# Nanobody swaps against a ribonuclease P protein

The target is the ribonuclease P protein component from Eubacteriales.

Target sequence: MKRFPSVKKSADYQRAYQRGKSRANACLAVYVFPNGMEGNRLGISCSKKIGNSVVRHSLARKLREIFRRNKNLKQGLDIIVVVRKASASADYRKIERAYLELCSRHHILEEEETDGAMAEF

Starting nanobody, numbered sequentially along the chain: QVQLVESGGGLVQPGGRLRLSCAASGFTSDIFVMQWYRQSPGTERELVAAIYLSEGVTDYGDSVKGRFTISRDNAKTTVYLEMNSLKPEDTATYYCSARAGRRRYWGRGTQVTVSS

A model of the two together, with the target as the first chain:
């Protein structure tokens, strides 16, 4: 069973914050830094000011699923997602949209499959 | 069913102005970015402009900065490209694109021709 690719070390979070590129919207701030590995890793930062432990766990679970489902990214990156206040009242769709917008603004989204013409069957 | 329908293309003289529209319909996932691309025969498609629909952040290709403006309606289902100070080099087929969920969608394109 493959382990979820997480950024775990505090030093790796600090590296991304200090040396990485960042973009933010109302829901999230996303930092991106090359990690020298083959694949991407996800780090999640969710302050206790966002909510209690149940709320923070729920947000982290949503972000891990969003990361898992959206593999069409440039590889070799540490992606640190800082949860902002607007996410506490946001559903999965809103958080996923916020994440994808920031990935696109970082120029790390790649094409996965279909052109619009594929909708014609 | 998903549709992106462009309109507003045409023939215009150098220095002229055009406004393109792209209407999006039939999407079941939330669109997070709408874009204009263009392509001339024998070239690759190039990004012209992007608008991110949550907060209206915009981005532009270097060759059109200061001349083109992307905007959206209040419903965020139609985007516009205001093209000012048009040059012969802007002659291309202009394609609307939207990204929703994990997929990118394309319109059929509208022709813009800038000629004396």
């Amino acid at each position: 069973m493959k382990r979820f690719p997480s950024v775990k070390k505090s030093a790796d979070y600090q590296r991304a914050y200090q040396r990485g590129k960042s973009r933010a919207n109302a829901c999230l701030a996303v930092y991106v830094f090359p990690n020298g590995m083959e694949g991407n890793r996800l780090g999640i930062s969710c302050s206790k000011k966002i909510g209690n432990s149940v709320v923070r766990h729920s947000l982290a679970r949503k972000l891990r699923e969003i990361f898992r489902r959206n593999k069409n990214l440039k590889q070799g990156l540490d992606i640190i997602v800082v949860v902002r206040k607007a996410s506490a009242s946001a559903d999965y769709r809103k958080i996923e949209r916020a994440y994808l917008e920031l990935c696109s603004r970082h120029h790390i989204l790649e094409e996965e499959e279909t052109d619009g013409a594929m909708a014609e069957f | 069913q998903v549709q992106l329908v462009e309109s507003g293309g045409g023939l215009v003289q150098p220095g002229g102005r055009l406004r393109l529209s792209c209407a999006a319909s039939g999407f079941t996932s939330d669109i997070f970015v709408m874009q204009w691309y263009r392509q001339s025969p024998g070239t690759e498609r190039e990004l012209v402009a992007a608008i991110y629909l949550s907060e209206g952040v915009t981005d532009y290709g270097d060759s059109v900065k200061g001349r083109f403006t992307i905007s959206r309606d209040n419903a965020k289902t139609t985007v516009y490209l205001e093209m000012n100070s048009l040059k012969p080099e802007d002659t291309a087929t202009y394609y609307c694109s939207a990204r929703a969920g994990r997929r990118r969608y394309w319109g059929r394109g509208t022709q813009v021709t800038v000629s004396s």

All structures and outcomes here are computed, with predictions standing in for measured affinities.

## Mutant 1: p.Phe32Tyr and p.Arg102Tyr

The binder's Phe32, in CDR1, rests against target Arg97, Leu100, Glu101 and Leu109. Its Arg102, in CDR3, hydrogen-bonds to the target's Arg69 backbone and pairs with Glu112.

Together the swaps bring a large predicted gain and become the baseline. Tyr32 contacts Leu100 and Glu101, while Tyr102 lies against Arg69, Asn70, Glu96 and Leu100 and hydrogen-bonds to Glu96. Binder Leu53 gains a backbone hydrogen bond to Glu101, though Tyr52 and Arg99 each lose a hydrogen bond. A ring with a polar tip plausibly suits this mixed surface, but neither swap can be credited separately.

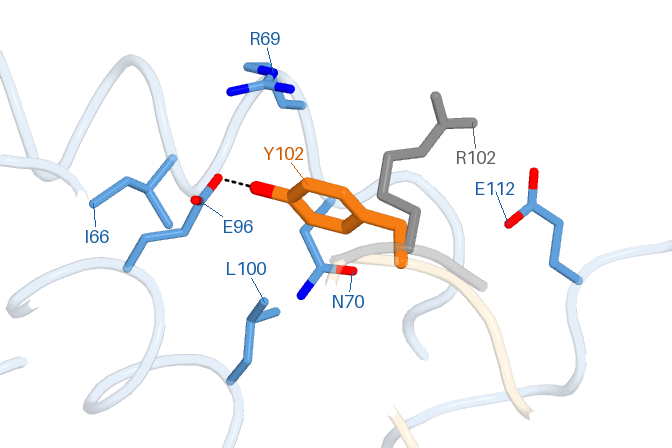
The p.Arg102Tyr swap near target Arg69, Asn70, Glu96 and Leu100, with the old side chain gray, the new one orange and target residues blue. Here and below, any dashes link polar atoms that lie close in one sampled model; only those that persist from model to model count as bonds in the text.

## Mutant 2: p.Glu55Asp

In the binder's CDR2, Glu55 touches target Asn25 and hydrogen-bonds to the Ala26 backbone.

Predicted affinity is lower. Asp55 loses these contacts and sits near the target's similarly charged Glu101, suggesting that the shorter chain cannot reach Ala26.

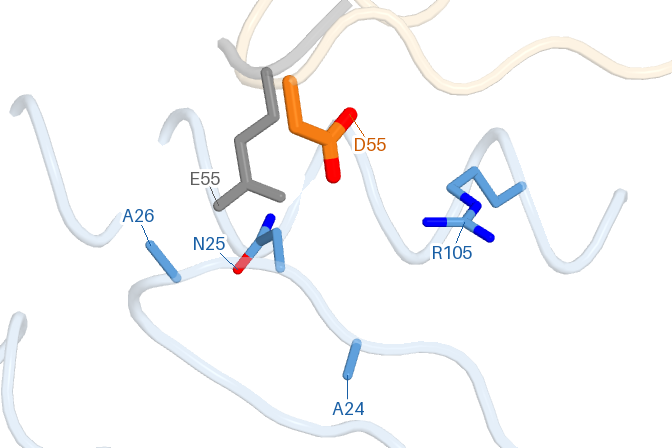
The p.Glu55Asp swap beside target Asn25 and Ala26.

## Mutant 3: p.Tyr32Ser and p.Tyr102Phe

Binder Tyr32 contacts target Leu100 and Glu101, and Tyr102 covers the patch from Arg69 to Leu100, bonding to Glu96.

This mutant is a far poorer predicted binder, with no reliable placement on the target. Losing the ring at 32, the hydroxyl at 102 or both could be responsible.

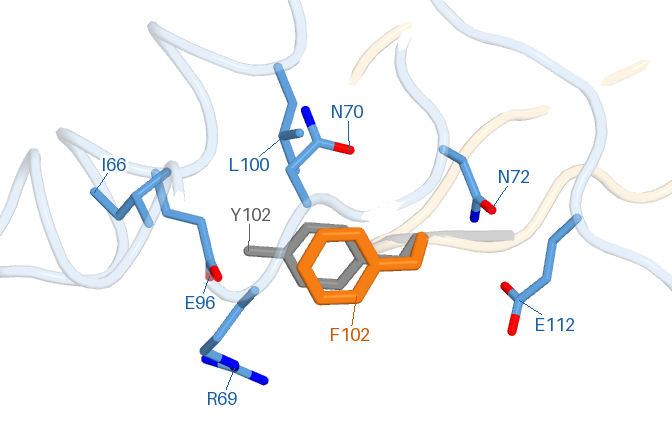
The p.Tyr102Phe swap overlaid on the baseline pose, near target Arg69, Glu96 and Leu100.

## Mutant 4: p.Arg99Leu

Arg99, in the binder's CDR3, touches target Leu109 and forms a salt bridge with Glu111.

The swap is computed to be favorable and joins the baseline. The pose shifts, and Leu99 meets the target's terminal Phe121. Binder Tyr102 now bonds backbone to backbone with Phe121, Arg103 reaches Met118 and Val33 touches Glu101, while Asp30 loses its salt bridge to Arg93. A hydrophobic side chain may help seat the target's tail against CDR3.

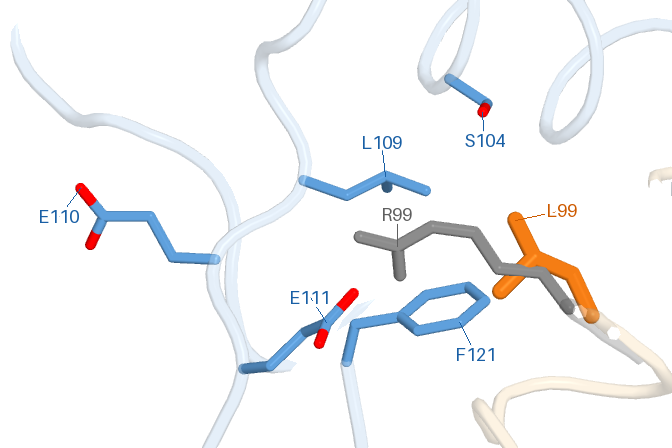
The p.Arg99Leu swap among target Leu109, Glu111 and Phe121.

## Mutant 5: p.Arg103Val and p.Arg104Asn

In CDR3, binder Arg103 touches target Met118 and pairs with Glu120. Arg104 pairs with Glu111 and bonds backbone to backbone with Ala119.

The result is a predicted loss. Val103 still touches Met118, and Asn104 keeps the backbone bond and hydrogen-bonds to Glu111, but the salt bridges are gone. This acidic stretch probably prefers some positive charge opposite it.

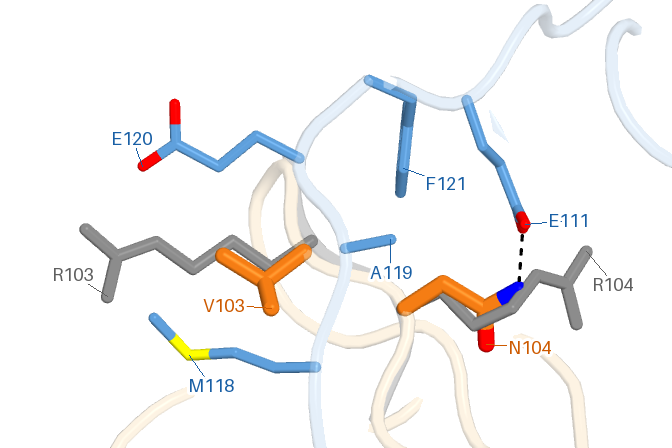
The p.Arg103Val and p.Arg104Asn swaps beside target Glu111, Met118 and Glu120.

## Mutant 6: p.Gly101Arg

The binder's Gly101, in CDR3, only grazes target Leu100 and Phe121.

The mutant is far inferior by the score. Arg101 lands near the target's positive Arg69, and the pose moves. Binder Asp30 regains Arg93, but Val33 and Tyr52 lose Glu101, and Tyr102 loses Arg69. Added bulk and charge repulsion are both plausible causes.

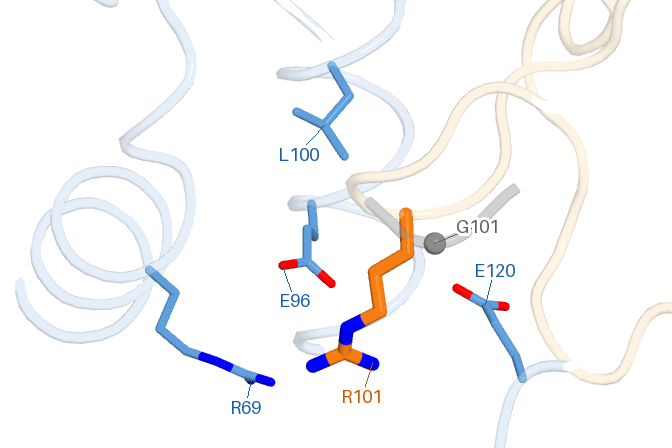
The p.Gly101Arg swap near target Arg69 and Leu100.

## Mutant 7: p.Tyr32Trp and p.Tyr52Arg

Both binder tyrosines lie along one target helix, Tyr32 on Arg97, Leu100 and Glu101, and CDR2's Tyr52 on Glu101, Ser104 and Arg105.

Predicted affinity is much lower, and the complex has no dependable pose. Tryptophan may crowd the helix, or arginine may repel target Arg105.

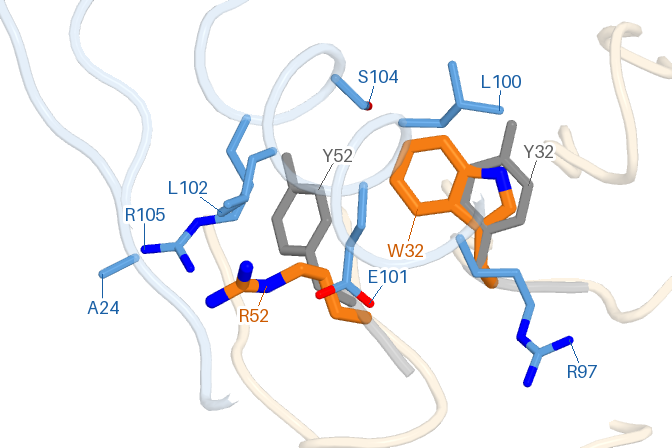
The p.Tyr32Trp and p.Tyr52Arg swaps overlaid on the baseline pose, along target Arg97, Glu101 and Arg105.

## Mutant 8: p.Ser29Arg and p.Asp30Thr

In the binder's CDR1, Ser29 has no consistent target contact, and Asp30 forms a salt bridge with target Arg97.

The pair is superior by the score and enters the baseline. Arg29 pairs with Glu96 and lies against Arg93 despite their like charges. Thr30 still touches Arg97, without the salt bridge. The new contacts may outweigh that loss, though the swaps are only tested together.

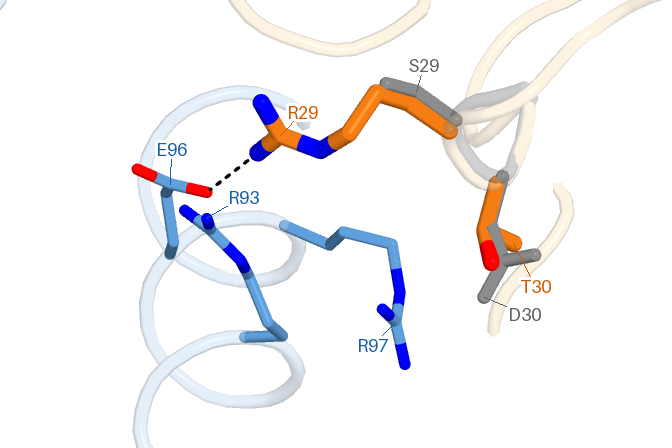
The p.Ser29Arg and p.Asp30Thr swaps facing target Arg93, Glu96 and Arg97.

## Mutant 9: p.Val33Leu

Binder Val33, in CDR1, sits against target Glu101.

The swap is computed to be strongly unfavorable, leaving the binding pose uncertain. There may be too little room against the helix for a longer side chain.

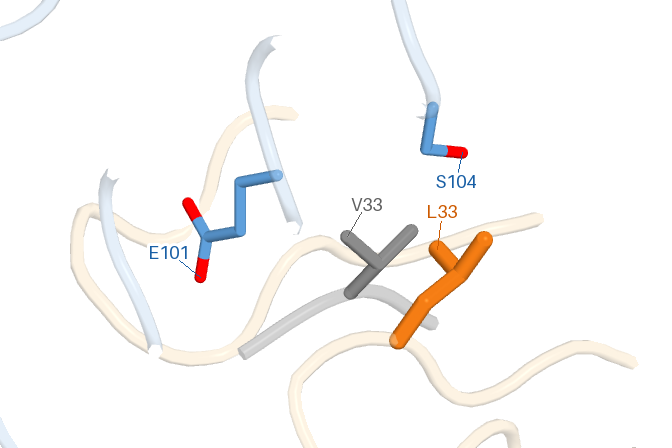
The p.Val33Leu swap near target Glu101 and Ser104.

## Mutant 10: p.Tyr32Trp and p.Tyr102Asp

Binder Tyr32 rests on target Arg97, Leu100 and Glu101. Tyr102 touches Arg69, Asn70, Glu96, Leu100 and Phe121.

A large predicted loss follows, and no trustworthy pose emerges. Aspartate would remove a broad ring and bring negative charge near Glu96, but tryptophan may also contribute.

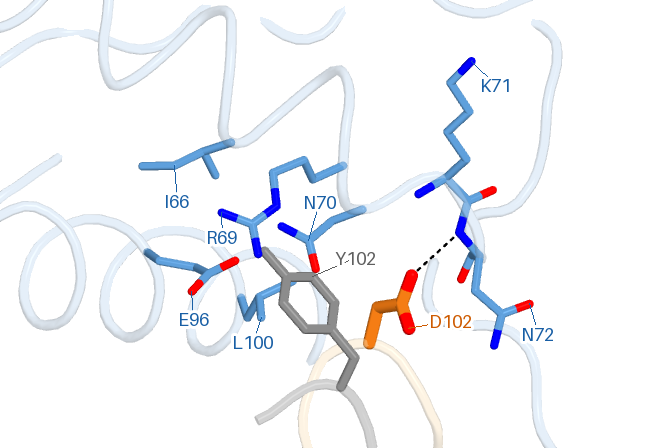
The p.Tyr102Asp swap near target Arg69, Asn70, Glu96 and Leu100.

## Mutant 11: p.Arg103Tyr

Binder Arg103 contacts target Met118 and forms a salt bridge with Glu120.

Predicted affinity is about unchanged, so the baseline keeps arginine. Tyr103 lies against both target residues, perhaps making up for the lost charge pair. This salt bridge appears replaceable.

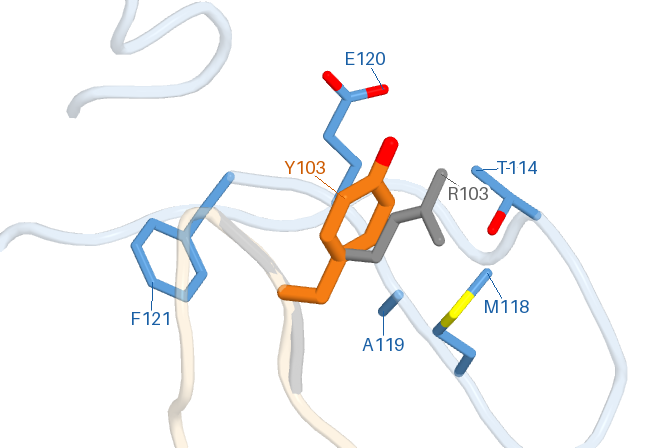
The p.Arg103Tyr swap beside target Met118 and Glu120.

## Mutant 12: p.Asp59Pro

Asp59, in the binder's CDR2, makes only glancing contact with target His107.

The mutant is a much poorer predicted binder and cannot be placed reliably. So faint a contact does not explain this, but proline may distort the nanobody's backbone.

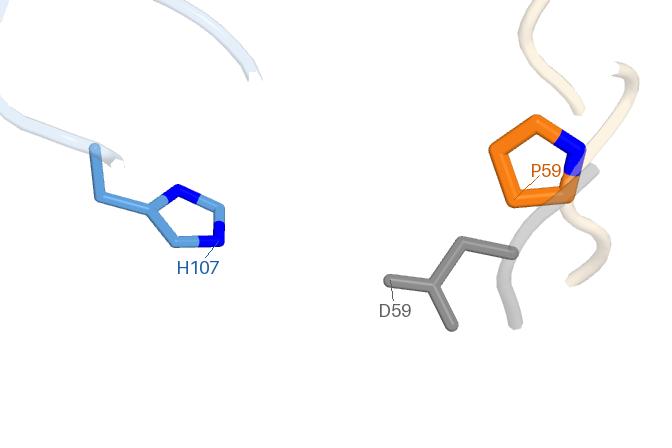
The p.Asp59Pro swap near target His107.

## Mutant 13: p.Tyr52Phe

Binder Tyr52 lies across target Glu101, Ser104 and Arg105.

Removing its hydroxyl is computed to be highly unfavorable, and the pose is unresolved. The hydroxyl may suit these polar neighbors, but it makes no hydrogen bond to the target in the baseline, so the contacts leave the size of the loss unexplained.

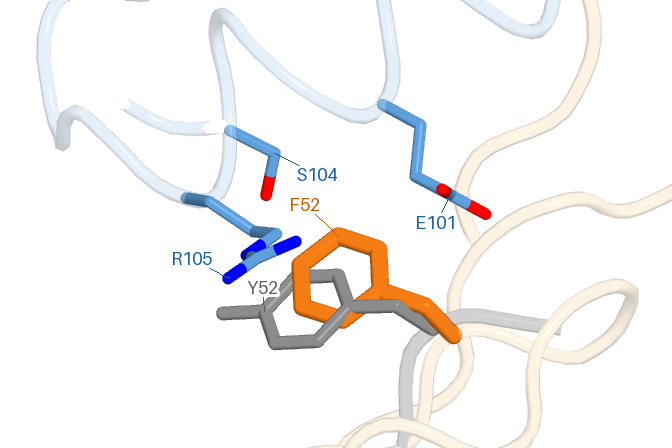
The p.Tyr52Phe swap overlaid on the baseline pose, beside target Glu101, Ser104 and Arg105.

## Mutant 14: p.Glu55Ile and p.Gly101Leu

Binder Glu55 reaches target Asn25 and Ala26, while Gly101 brushes Leu100 and Phe121.

Predicted affinity is far lower, with no credible pose. Isoleucine cannot make glutamate's hydrogen bond, and leucine adds bulk where arginine also fares badly. Either could account for the result.

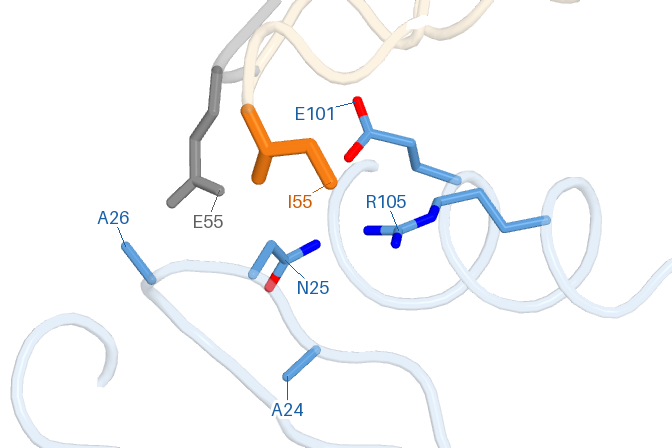
The p.Glu55Ile swap overlaid on the baseline pose, near target Asn25 and Ala26.

## Mutant 15: p.Tyr52Trp and p.Leu99Asp

Binder Tyr52 contacts target Glu101, Ser104 and Arg105, and Leu99 contacts Phe121.

This pair is markedly inferior by the score. Trp52 keeps the old contacts, adds His107 and hydrogen-bonds to Ser104, while Asp99 has no stable partner. Binder Arg103 settles against Glu120, but Val33 and the backbones of Leu53 and Ser54 lose their hold on Glu101. Those losses, with that of Phe121, likely outweigh the additions.

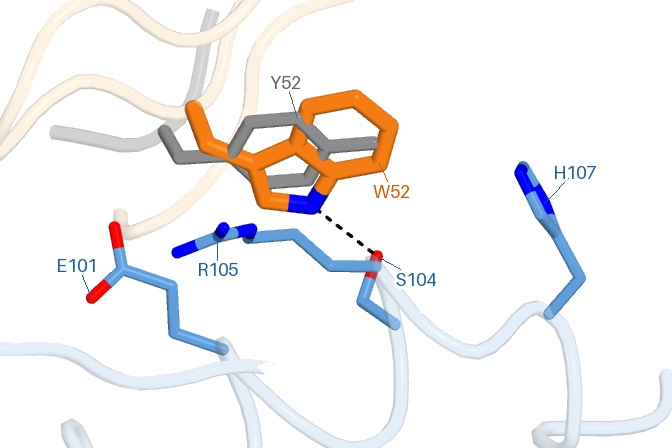
The p.Tyr52Trp swap along target Glu101, Ser104, Arg105 and His107.

## Mutant 16: p.Tyr32Ile and p.Val57Met

Binder Tyr32 covers target Arg97, Leu100 and Glu101, and Val57, in CDR2, scarcely reaches Arg105.

The predicted loss is large. Ile32 touches the same residues and Met57 rests on Arg105, but the pose shifts. Binder Tyr37 and Tyr52 gain hydrogen bonds to Glu111 and Ser104, respectively. The same hold on Glu101 is lost as in the previous mutant, which suggests that it matters more than these new contacts.

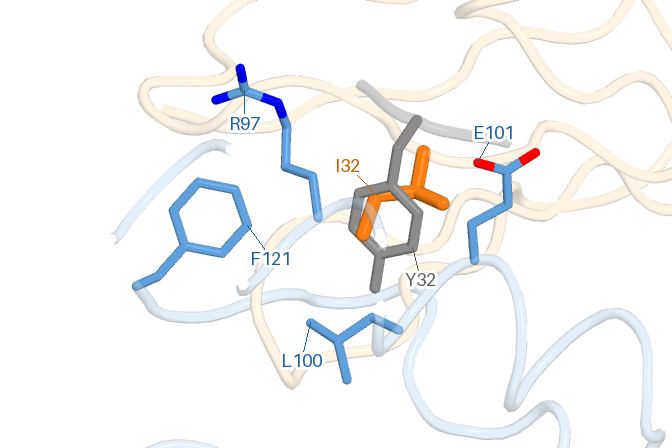
The p.Tyr32Ile swap against target Arg97, Leu100 and Glu101.

## Mutant 17: p.Tyr32Asp

Binder Tyr32, which rests on target Arg97, Leu100 and Glu101, is now swapped alone.

The mutant is a far poorer predicted binder, without a settled pose. Aspartate probably covers Leu100 poorly and repels Glu101.

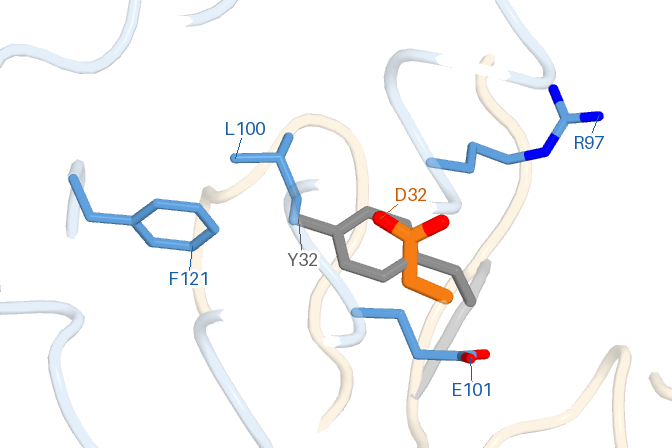
The p.Tyr32Asp swap overlaid on the baseline pose, near target Arg97, Leu100 and Glu101.

## The final design and the target's preferences

Mutant 8 is the best overall, carrying p.Ser29Arg, p.Asp30Thr, p.Phe32Tyr, p.Arg99Leu and p.Arg102Tyr. It is a far better predicted binder than the start, and its interface is modelled with confidence.

Final sequence: QVQLVESGGGLVQPGGRLRLSCAASGFTRTIYVMQWYRQSPGTERELVAAIYLSEGVTDYGDSVKGRFTISRDNAKTTVYLEMNSLKPEDTATYYCSALAGYRRYWGRGTQVTVSS

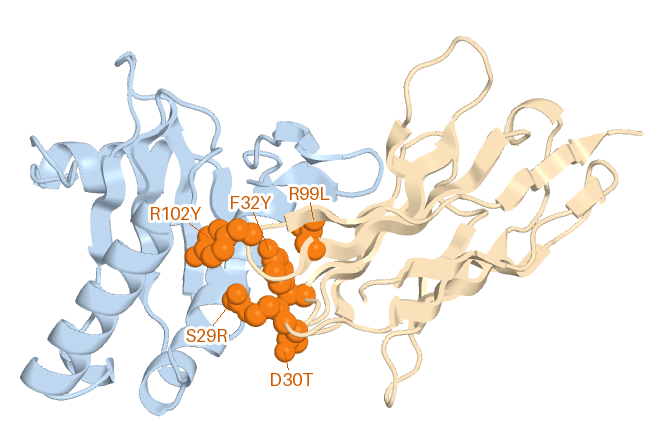
The whole final complex, with the target pale blue, the binder pale orange and side chains that differ from the start as orange spheres.

Along the target helix from Arg93 to Arg105, the predictions favor tyrosines at binder positions 32, 52 and 102, although only 32 and 52 are tested singly. They also favor a compact Val33 and the backbone hydrogen bonds from Leu53 and Ser54 to target Glu101. At the edges, they prefer the Arg29 and Thr30 combination near Glu96 and Arg97, and the reach of Glu55 toward Ala26.

Against the target's tail, the predictions favor a hydrophobic Leu99 on Phe121, and probably a positive Arg104 opposite Glu111. Position 103 accepts arginine or tyrosine. They argue against replacing the binder's Gly101 with a bulky residue, lengthening Val33, placing proline at 59, removing the hydroxyl of Tyr52, or putting aspartate at 32 or 55, close to the target's Glu101.